Fitting a nanobody to a FeoA family protein

A binder for this site must cover exposed hydrophobic side chains while accommodating the hydroxyls, backbone groups and charges scattered among them. Burying a nonpolar patch generally pays, but burying a polar group without a partner costs energy. The target is a FeoA family protein from Thermodesulfobacteriota. All structures and binding effects here are inferred by computation, not observed.

Target sequence: MSGVCLRHIPSNGSCTIREVRAEGELGHRIRELGLIPGARLSIVGRAPLRDPVAIRVRDYTLTLRNSEADYIFVDVVDGNTIEADRD

Starting nanobody: QVQLVESGGGLVQAGGSLRLSCVVSGSVSEVLYLGWYRQAPGKQRELVAAIYTLIGPDYVDSVKGRFTISKDNAKKTVYLQMNSLKPEDTADYFCNLLWLEGGFKEVWGQGTQVTVSS

A model of the two together, with the target as the first chain:
């Protein structure tokens, strides 16, 4: 199965970066943040309009617009559902 | 309780300017994203401008060069400066805040109407 575009990973999903196709300033910024092949990340949440997505990478959390996430391709790890009954 | 209150909307002639404000009330520990959105009658809500993005403020193509998003951290306010307004900019404008507080949190404001007459 080919890698999946990060935009399409469901909420609470975990994945490993397979490829980053971004170039120029965006590509540099993505890689500076540690979003490189082999890096693990998890989906923390999505805005109600499905853009942006919040992801957890190592010890920090950031958001990606869909236009940014579209450059990042991942291999899906079976995601654990985070319990949502806590307020 | 975190709330967003938009203001600054109104009626303006084409070519005119308005500045919208989005005031964040309540304690917000770690802001992840704030975006201005708009919704015209019969249309889906769409992004206009956003801050806290990877390479600086992001804008939809139709407003680039005309709109500027900015923030004043002391006032906990995010602004949308709207210049060279066109009738197609007519919409309800909303701000959306994403932040962390033990987990992922999200809130919308109630909106402010902008009407641009030709």
């Amino acid at each position: 199965m080919s890698g999946v575009c990060l935009r399409h990973i469901p909420s609470n999903g975990s994945c490993t970066i397979r490829e980053v196709r971004a170039e120029g300033e965006l590509g540099h910024r993505i890689r500076e943040l540690g979003l490189i092949p082999g890096a693990r990340l998890s989906i923390v949440g999505r805005a109600p309009l499905r853009d942006p997505v919040a992801i957890r990478v190592r010890d920090y959390t950031l958001t990606l617009r869909n236009s940014e996430a579209d450059y990042i391709f991942v291999d899906v790890v079976d995601g654990n559902t985070i319990e949502a009954d806590r307020d | 309780q975190v709330q967003l209150v938009e203001s600054g909307g109104g009626l303006v002639q084409a070519g005119g300017s308005l500045r919208l404000s989005c005031v964040v009330s309540g304690s917000v520990s770690e802001v992840l994203y704030l975006g201005w959105y708009r919704q015209a009658p019969g249309k889906q809500r769409e992004l206009v401008a956003a801050i806290y993005t990877l390479i600086g403020p992001d804008y939809v193509d139709s407003v680039k060069g005309r709109f500027t998003i900015s923030k004043d951290n002391a006032k906990k306010t995010v602004y949308l400066q709207m210049n060279s307004l066109k009738p197609e900019d007519t919409a309800d404008y909303f701000c959306n805040l994403l932040w962390l507080e033990g987990g992922f949190k999200e809130v919308w404001g109630q909106g402010t109407q902008v009407t641009v007459s030709s």

Numbering runs sequentially along each chain, without an antibody scheme, and mutations always refer to the binder. Initially, CDR1 lies against the target's strand residues T61 and T63, while CDR2 reaches its helices and loop residue R65. CDR3 covers the target's V44 to P48, P52, A54 and T61, and the framework touches its L49. Each candidate is built on the baseline, the best design so far.

Once V28I, Y52R, F104L and E106S are introduced, the binder is predicted to bind more tightly, and this becomes the baseline. In CDR2, a tyrosine that grazed the target's T63 gives way to an arginine paired with its E68, a plausible source of the gain. In CDR3, L104 keeps the target's G45, R46 and A54 but loses V44, and S106 still touches its P48. CDR1 position 28 makes no lasting contact either way. With four changes, credit cannot be assigned.

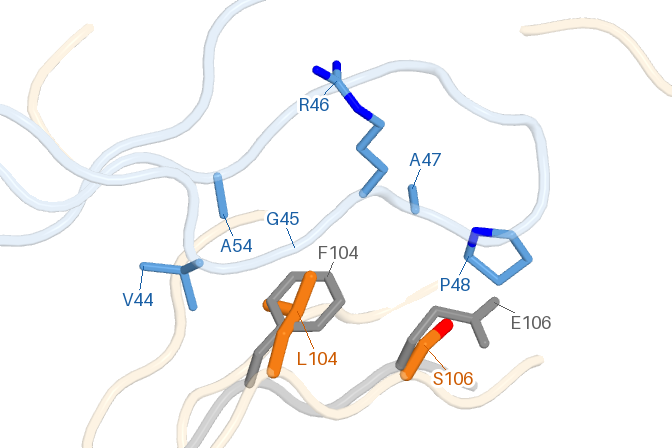
F104L and E106S near the target's V44 to P48 and A54, with old side chains gray, new ones orange and target residues blue. In every panel, a dashed line is a polar contact in that particular model; the text goes by what most predictions agree on, which may be fewer bonds.

The R52N and P57I variant has better predicted binding and is kept. N52 gives up the salt bridge but hydrogen-bonds to both the side chain and backbone of the target's T63, which suits a small amide. CDR2 position 57 stays off the target, though replacing proline may relax the loop.

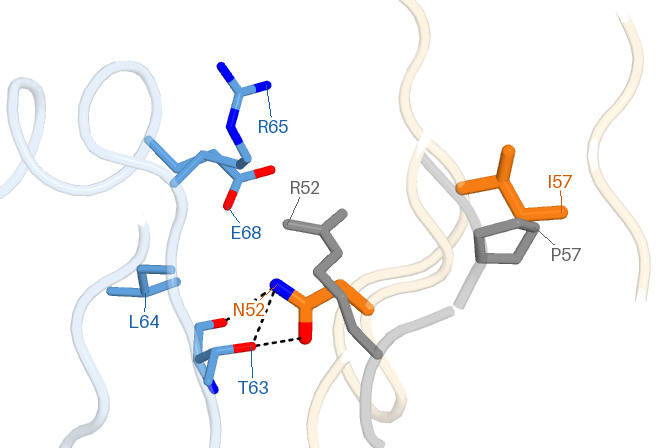
R52N and P57I with the target's T63, L64, R65 and E68.

With L32V, L54I, I55V and L104V in place, the binder appears in the model to fall far below the baseline. No reliable pose emerges, so there are no new contacts to read. The old residues covered much of the site, including the target's T61, L33, L64 and A54. Shortening three side chains and moving the branch of a fourth may loosen too much packing at once.

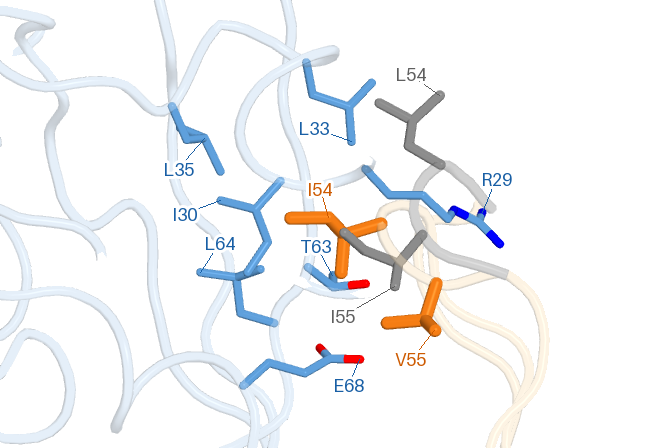
L54I and I55V near the target's R29, L33, T63 and L64.

Given N52S, I55F, L104V and S106K, the binder is expected to bind much worse. Again the model cannot place it convincingly. The mutations disturb the hydrogen-bonding partner of the target's T63 and the residues resting on its L64, A54 and P48. L104V recurs, but is not isolated.

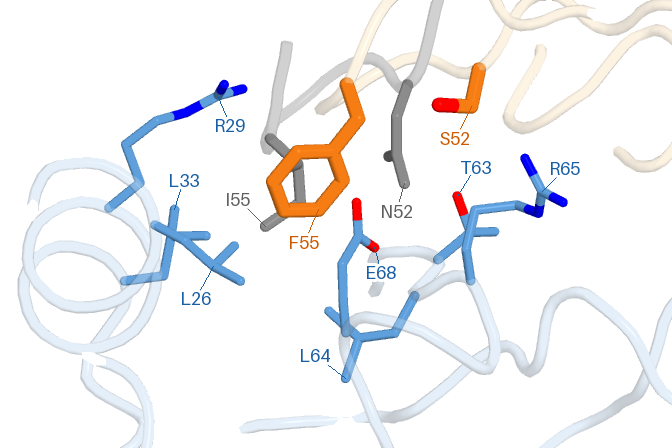
I55F and N52S near the target's L26, R29, L33 and T63 to R65.

Once D58S and L98F are made, predicted binding is far looser. In CDR2, S58 only brushes the target's R65, forfeiting the aspartate's salt bridge, although an unfavorable approach to the target's E68 also disappears. In CDR3, F98 meets the target's A47 and P52 as leucine did, but binder residues 104 and 106 lose the target's R46 and P48. The larger ring may displace the loop.

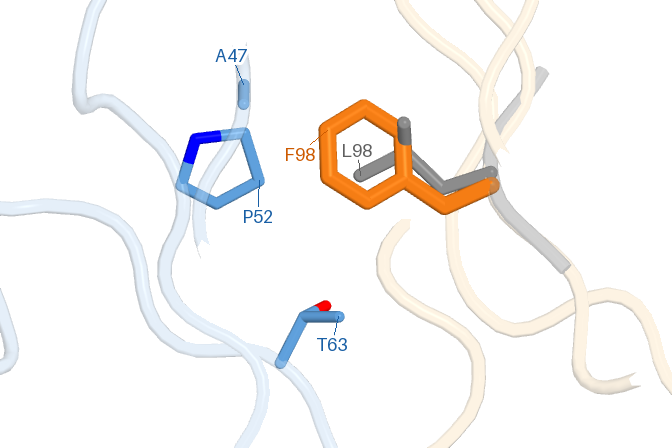
L98F with the target's A47, P52 and T63.

The Y33F and L104K variant is dropped, with much worse predicted binding and no dependable pose. CDR1 loses the hydroxyl of a tyrosine lying against the target's P52 and R65. Lysine brings a positive charge to a position that packed against the target's R46, so repulsion is one possible cause.

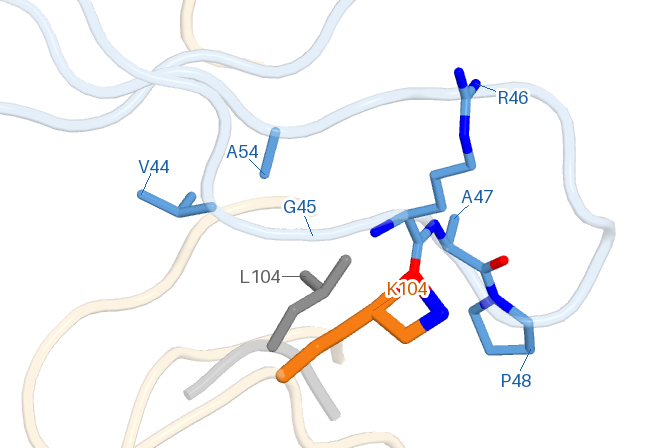
L104K with the target's V44 to P48 and A54.

With L98F and L100I in place, the modelled binder substantially underperforms the baseline. F98 still touches the target's A47 and P52, and I100 still touches its T61, so the contacts offer no explanation. Because this loss occurs with D58 intact, suspicion falls on the recurring L98F.

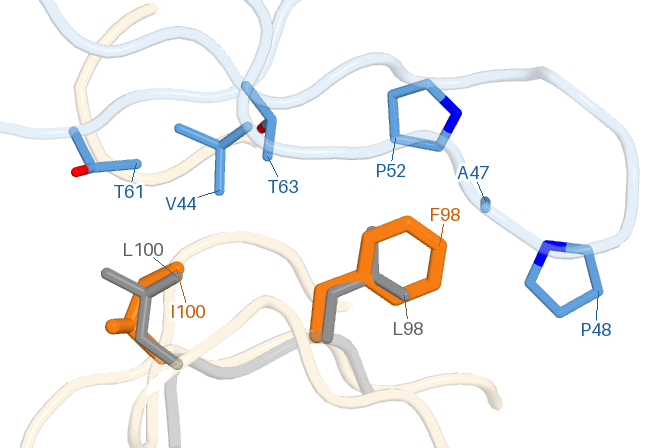
L98F and L100I near the target's A47, P52, T61 and T63.

Given N52R and L54Y, the binder is expected to bind better, and both mutations carry forward. R52 keeps a hydrogen bond to the backbone of the target's T63 and restores the salt bridge to its E68, despite nearing the positive R65. Y54 lies against the target's Y60 and T61, whereas leucine touched its L33, Y60 and L62 and made a backbone hydrogen bond with R29. The binder's Y33 also gains a hydrogen bond to the target's R65. Arginine now combines two polar roles, perhaps helped by its new aromatic neighbor.

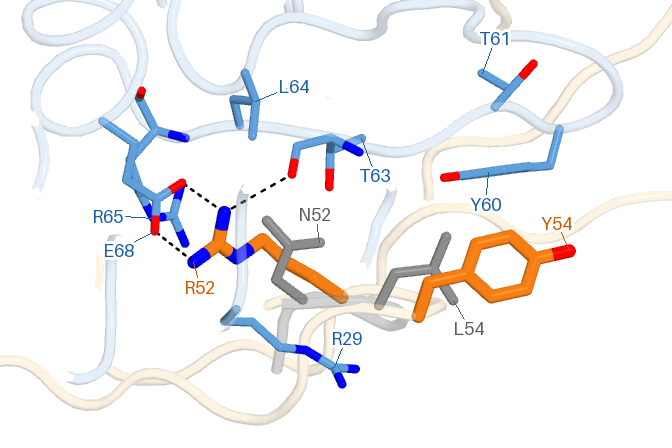
L54Y and N52R near the target's Y60, T61, T63, R65 and E68.

Once R52S and T53S are introduced, the binder is computed to bind more loosely. S52 hydrogen-bonds to the side chain of the target's T63 but loses that residue's backbone and the E68 salt bridge, probably for lack of reach. Position 53 loses a marginal contact with the target's L62, and the binder's Y33 lets go of the target's R65.

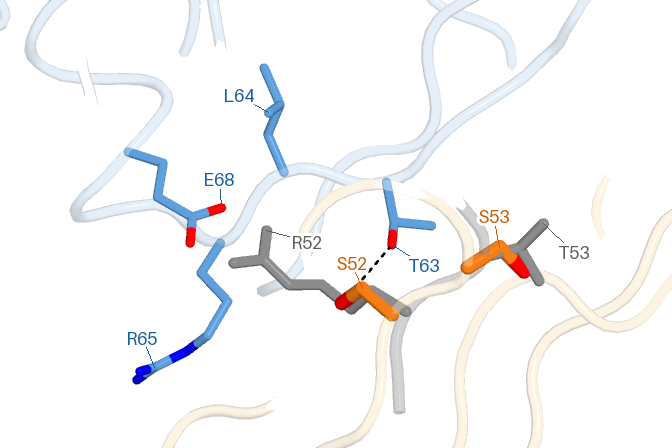
R52S and T53S with the target's T63, L64, R65 and E68.

The Y33F and L98M variant is set aside, since its predicted binding is far worse. F33 keeps the target's P52 but has no hydroxyl for its R65, which also loses its salt bridge with the binder's D58. M98 retains leucine's contacts. The tyrosine may help hold that arginine in position.

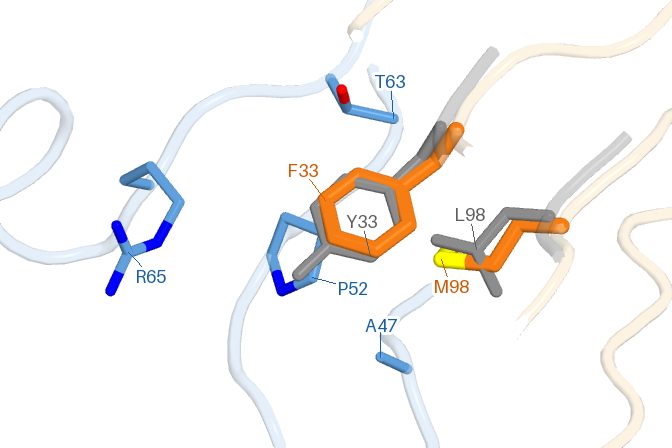
L98M and Y33F with the target's A47, P52, T63 and R65.

With Y33F and A50T in place, the binder appears computationally to trail the baseline. F33 again loses the target's R65, and T50 in CDR2 lacks even alanine's faint contact with it. The binder's R52 also stops packing against the target's T63. The repeated loss points toward the tyrosine hydroxyl.

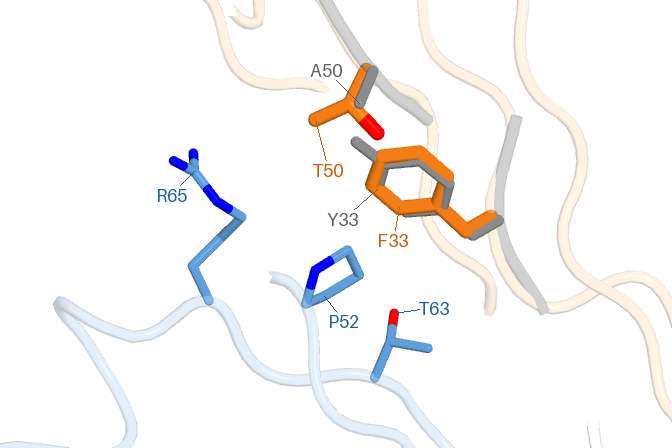
Y33F and A50T with the target's P52, T63 and R65.

Given Y33E and T53V, the binder is expected to bind worse. E33 forms a salt bridge with the target's R65 and a hydrogen bond with its T63, but abandons P52, while V53 only skims the target's T61 and L62. Charge pairing apparently cannot replace a ring that also covers proline, though the valine may contribute.

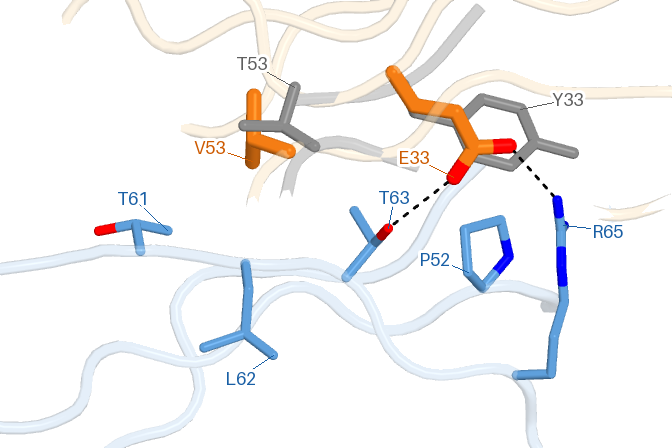
Y33E and T53V with the target's P52, T61 to T63 and R65.

Once Y33Q and L104A are made, predicted binding weakens sharply. Q33 keeps the target's P52 but not its R65. A104 touches only the target's G45, as a methyl group is presumably too short to cover R46 and A54.

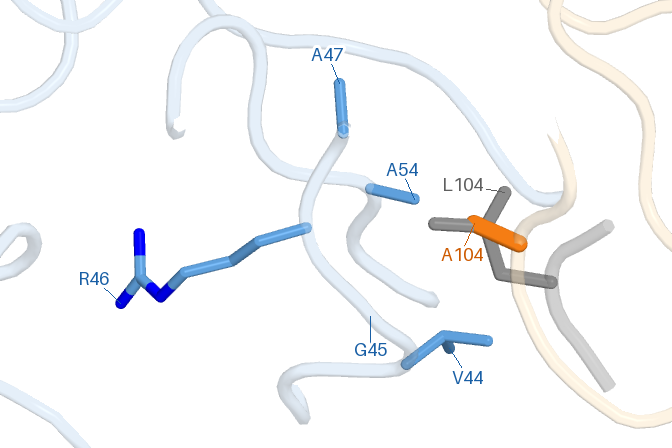
L104A with the target's V44 to A47 and A54.

The R52H and L98F variant is rejected, with far poorer predicted binding. H52 hydrogen-bonds to the target's T63 and packs against its L64 and R65, but makes no salt bridge. F98 keeps leucine's partners, while the binder's S106 again loses the target's P48. Every candidate carrying L98F has fared badly, so histidine cannot be blamed alone.

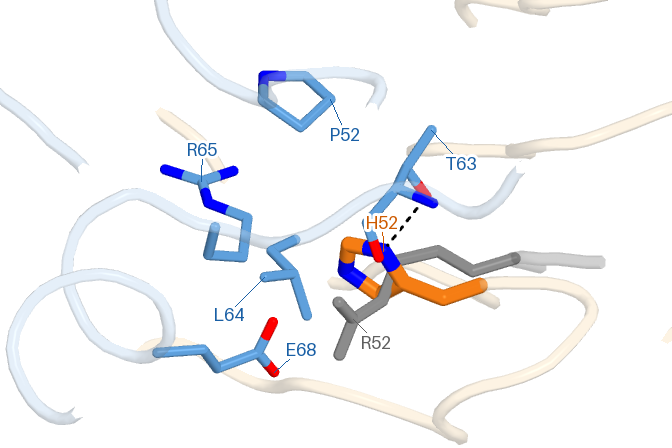
R52H with the target's P52, T63 to R65 and E68.

With Y33A and Y54L in place, the modelled binder falls short of the baseline. A33 loses the target's P52 and R65 and scarcely reaches its T63. L54 regains the target's R29 and L33 while losing T61, which apparently does not make up for removing two aromatic rings.

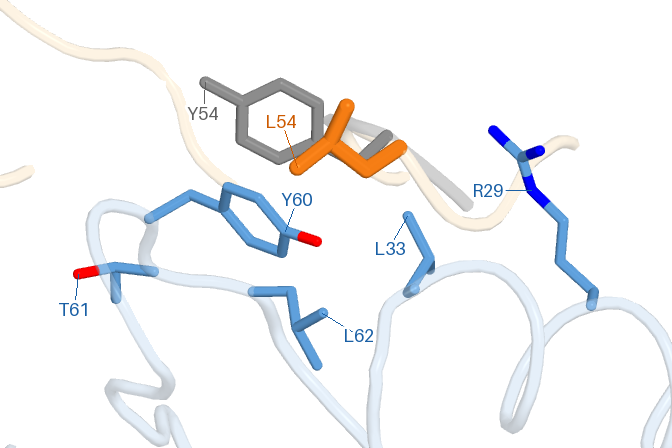
Y54L with the target's R29, L33 and Y60 to L62.

Given I55E and L100V, the binder is expected to bind worse. In CDR2, E55 keeps the target's L33, adds L62 and hydrogen-bonds to T63, while V100 retains the target's T61. However, the binder's Y33 loses the target's R65. Placing a carboxylate among leucines may cost more than its hydrogen bonds return.

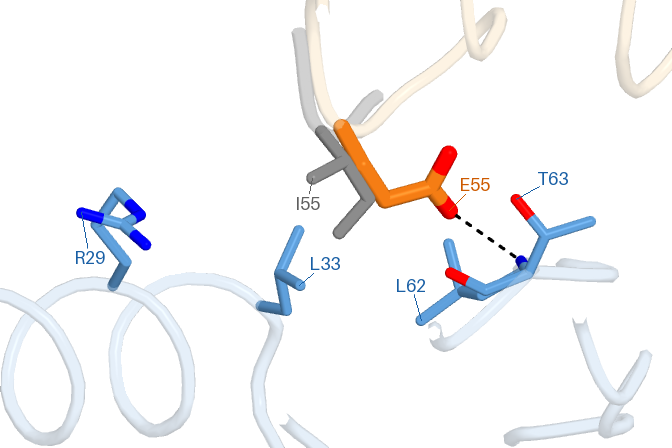
I55E with the target's R29, L33, L62 and T63.

The best design overall is the baseline established by N52R and L54Y. It differs from the start by V28I, Y52R, L54Y, P57I, F104L and E106S, and is predicted to bind far better, although its interface is modelled with only moderate confidence.

Final nanobody: QVQLVESGGGLVQAGGSLRLSCVVSGSISEVLYLGWYRQAPGKQRELVAAIRTYIGIDYVDSVKGRFTISKDNAKKTVYLQMNSLKPEDTADYFCNLLWLEGGLKSVWGQGTQVTVSS

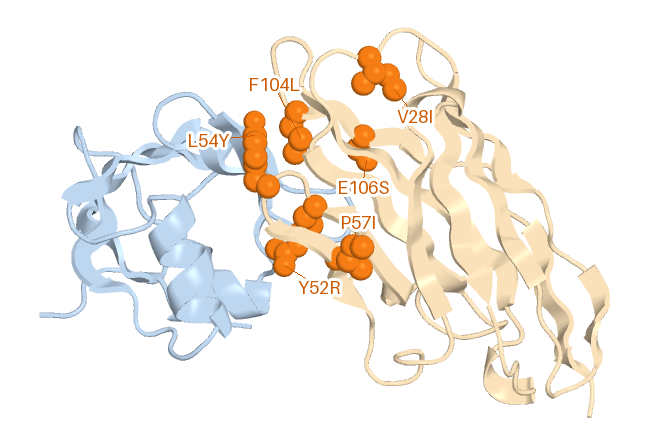
The final complex, with the target pale blue, the binder pale orange and side chains that differ from the start shown as orange spheres.

The predictions favor a polar center flanked by well-fitted hydrophobic groups. At the center, binder position 33 suits tyrosine, which covers the target's P52 and hydrogen-bonds to its R65, while the binder's D58 supplies that arginine's countercharge. Position 52 suits a hydrogen-bonding side chain that reaches the backbone of the target's T63. Asparagine serves, but the best design pairs arginine, which also engages the target's E68, with tyrosine at 54 against the target's Y60 and T61.

On the flanks, the models favor leucines at binder positions 32 and 100 against the target's T61, at 98 against its A47 and P52, and at 104 against its G45, R46 and A54. Isoleucine at 55 covers the target's L33, and the framework's Y37 and W108 cover its L49. The predictions argue against replacing the binder's Y33, putting phenylalanine at 98, using small or positive residues at 104, or adding a charge at 55. Since no mutation is tested alone, the preferences that recur across candidates deserve the most weight.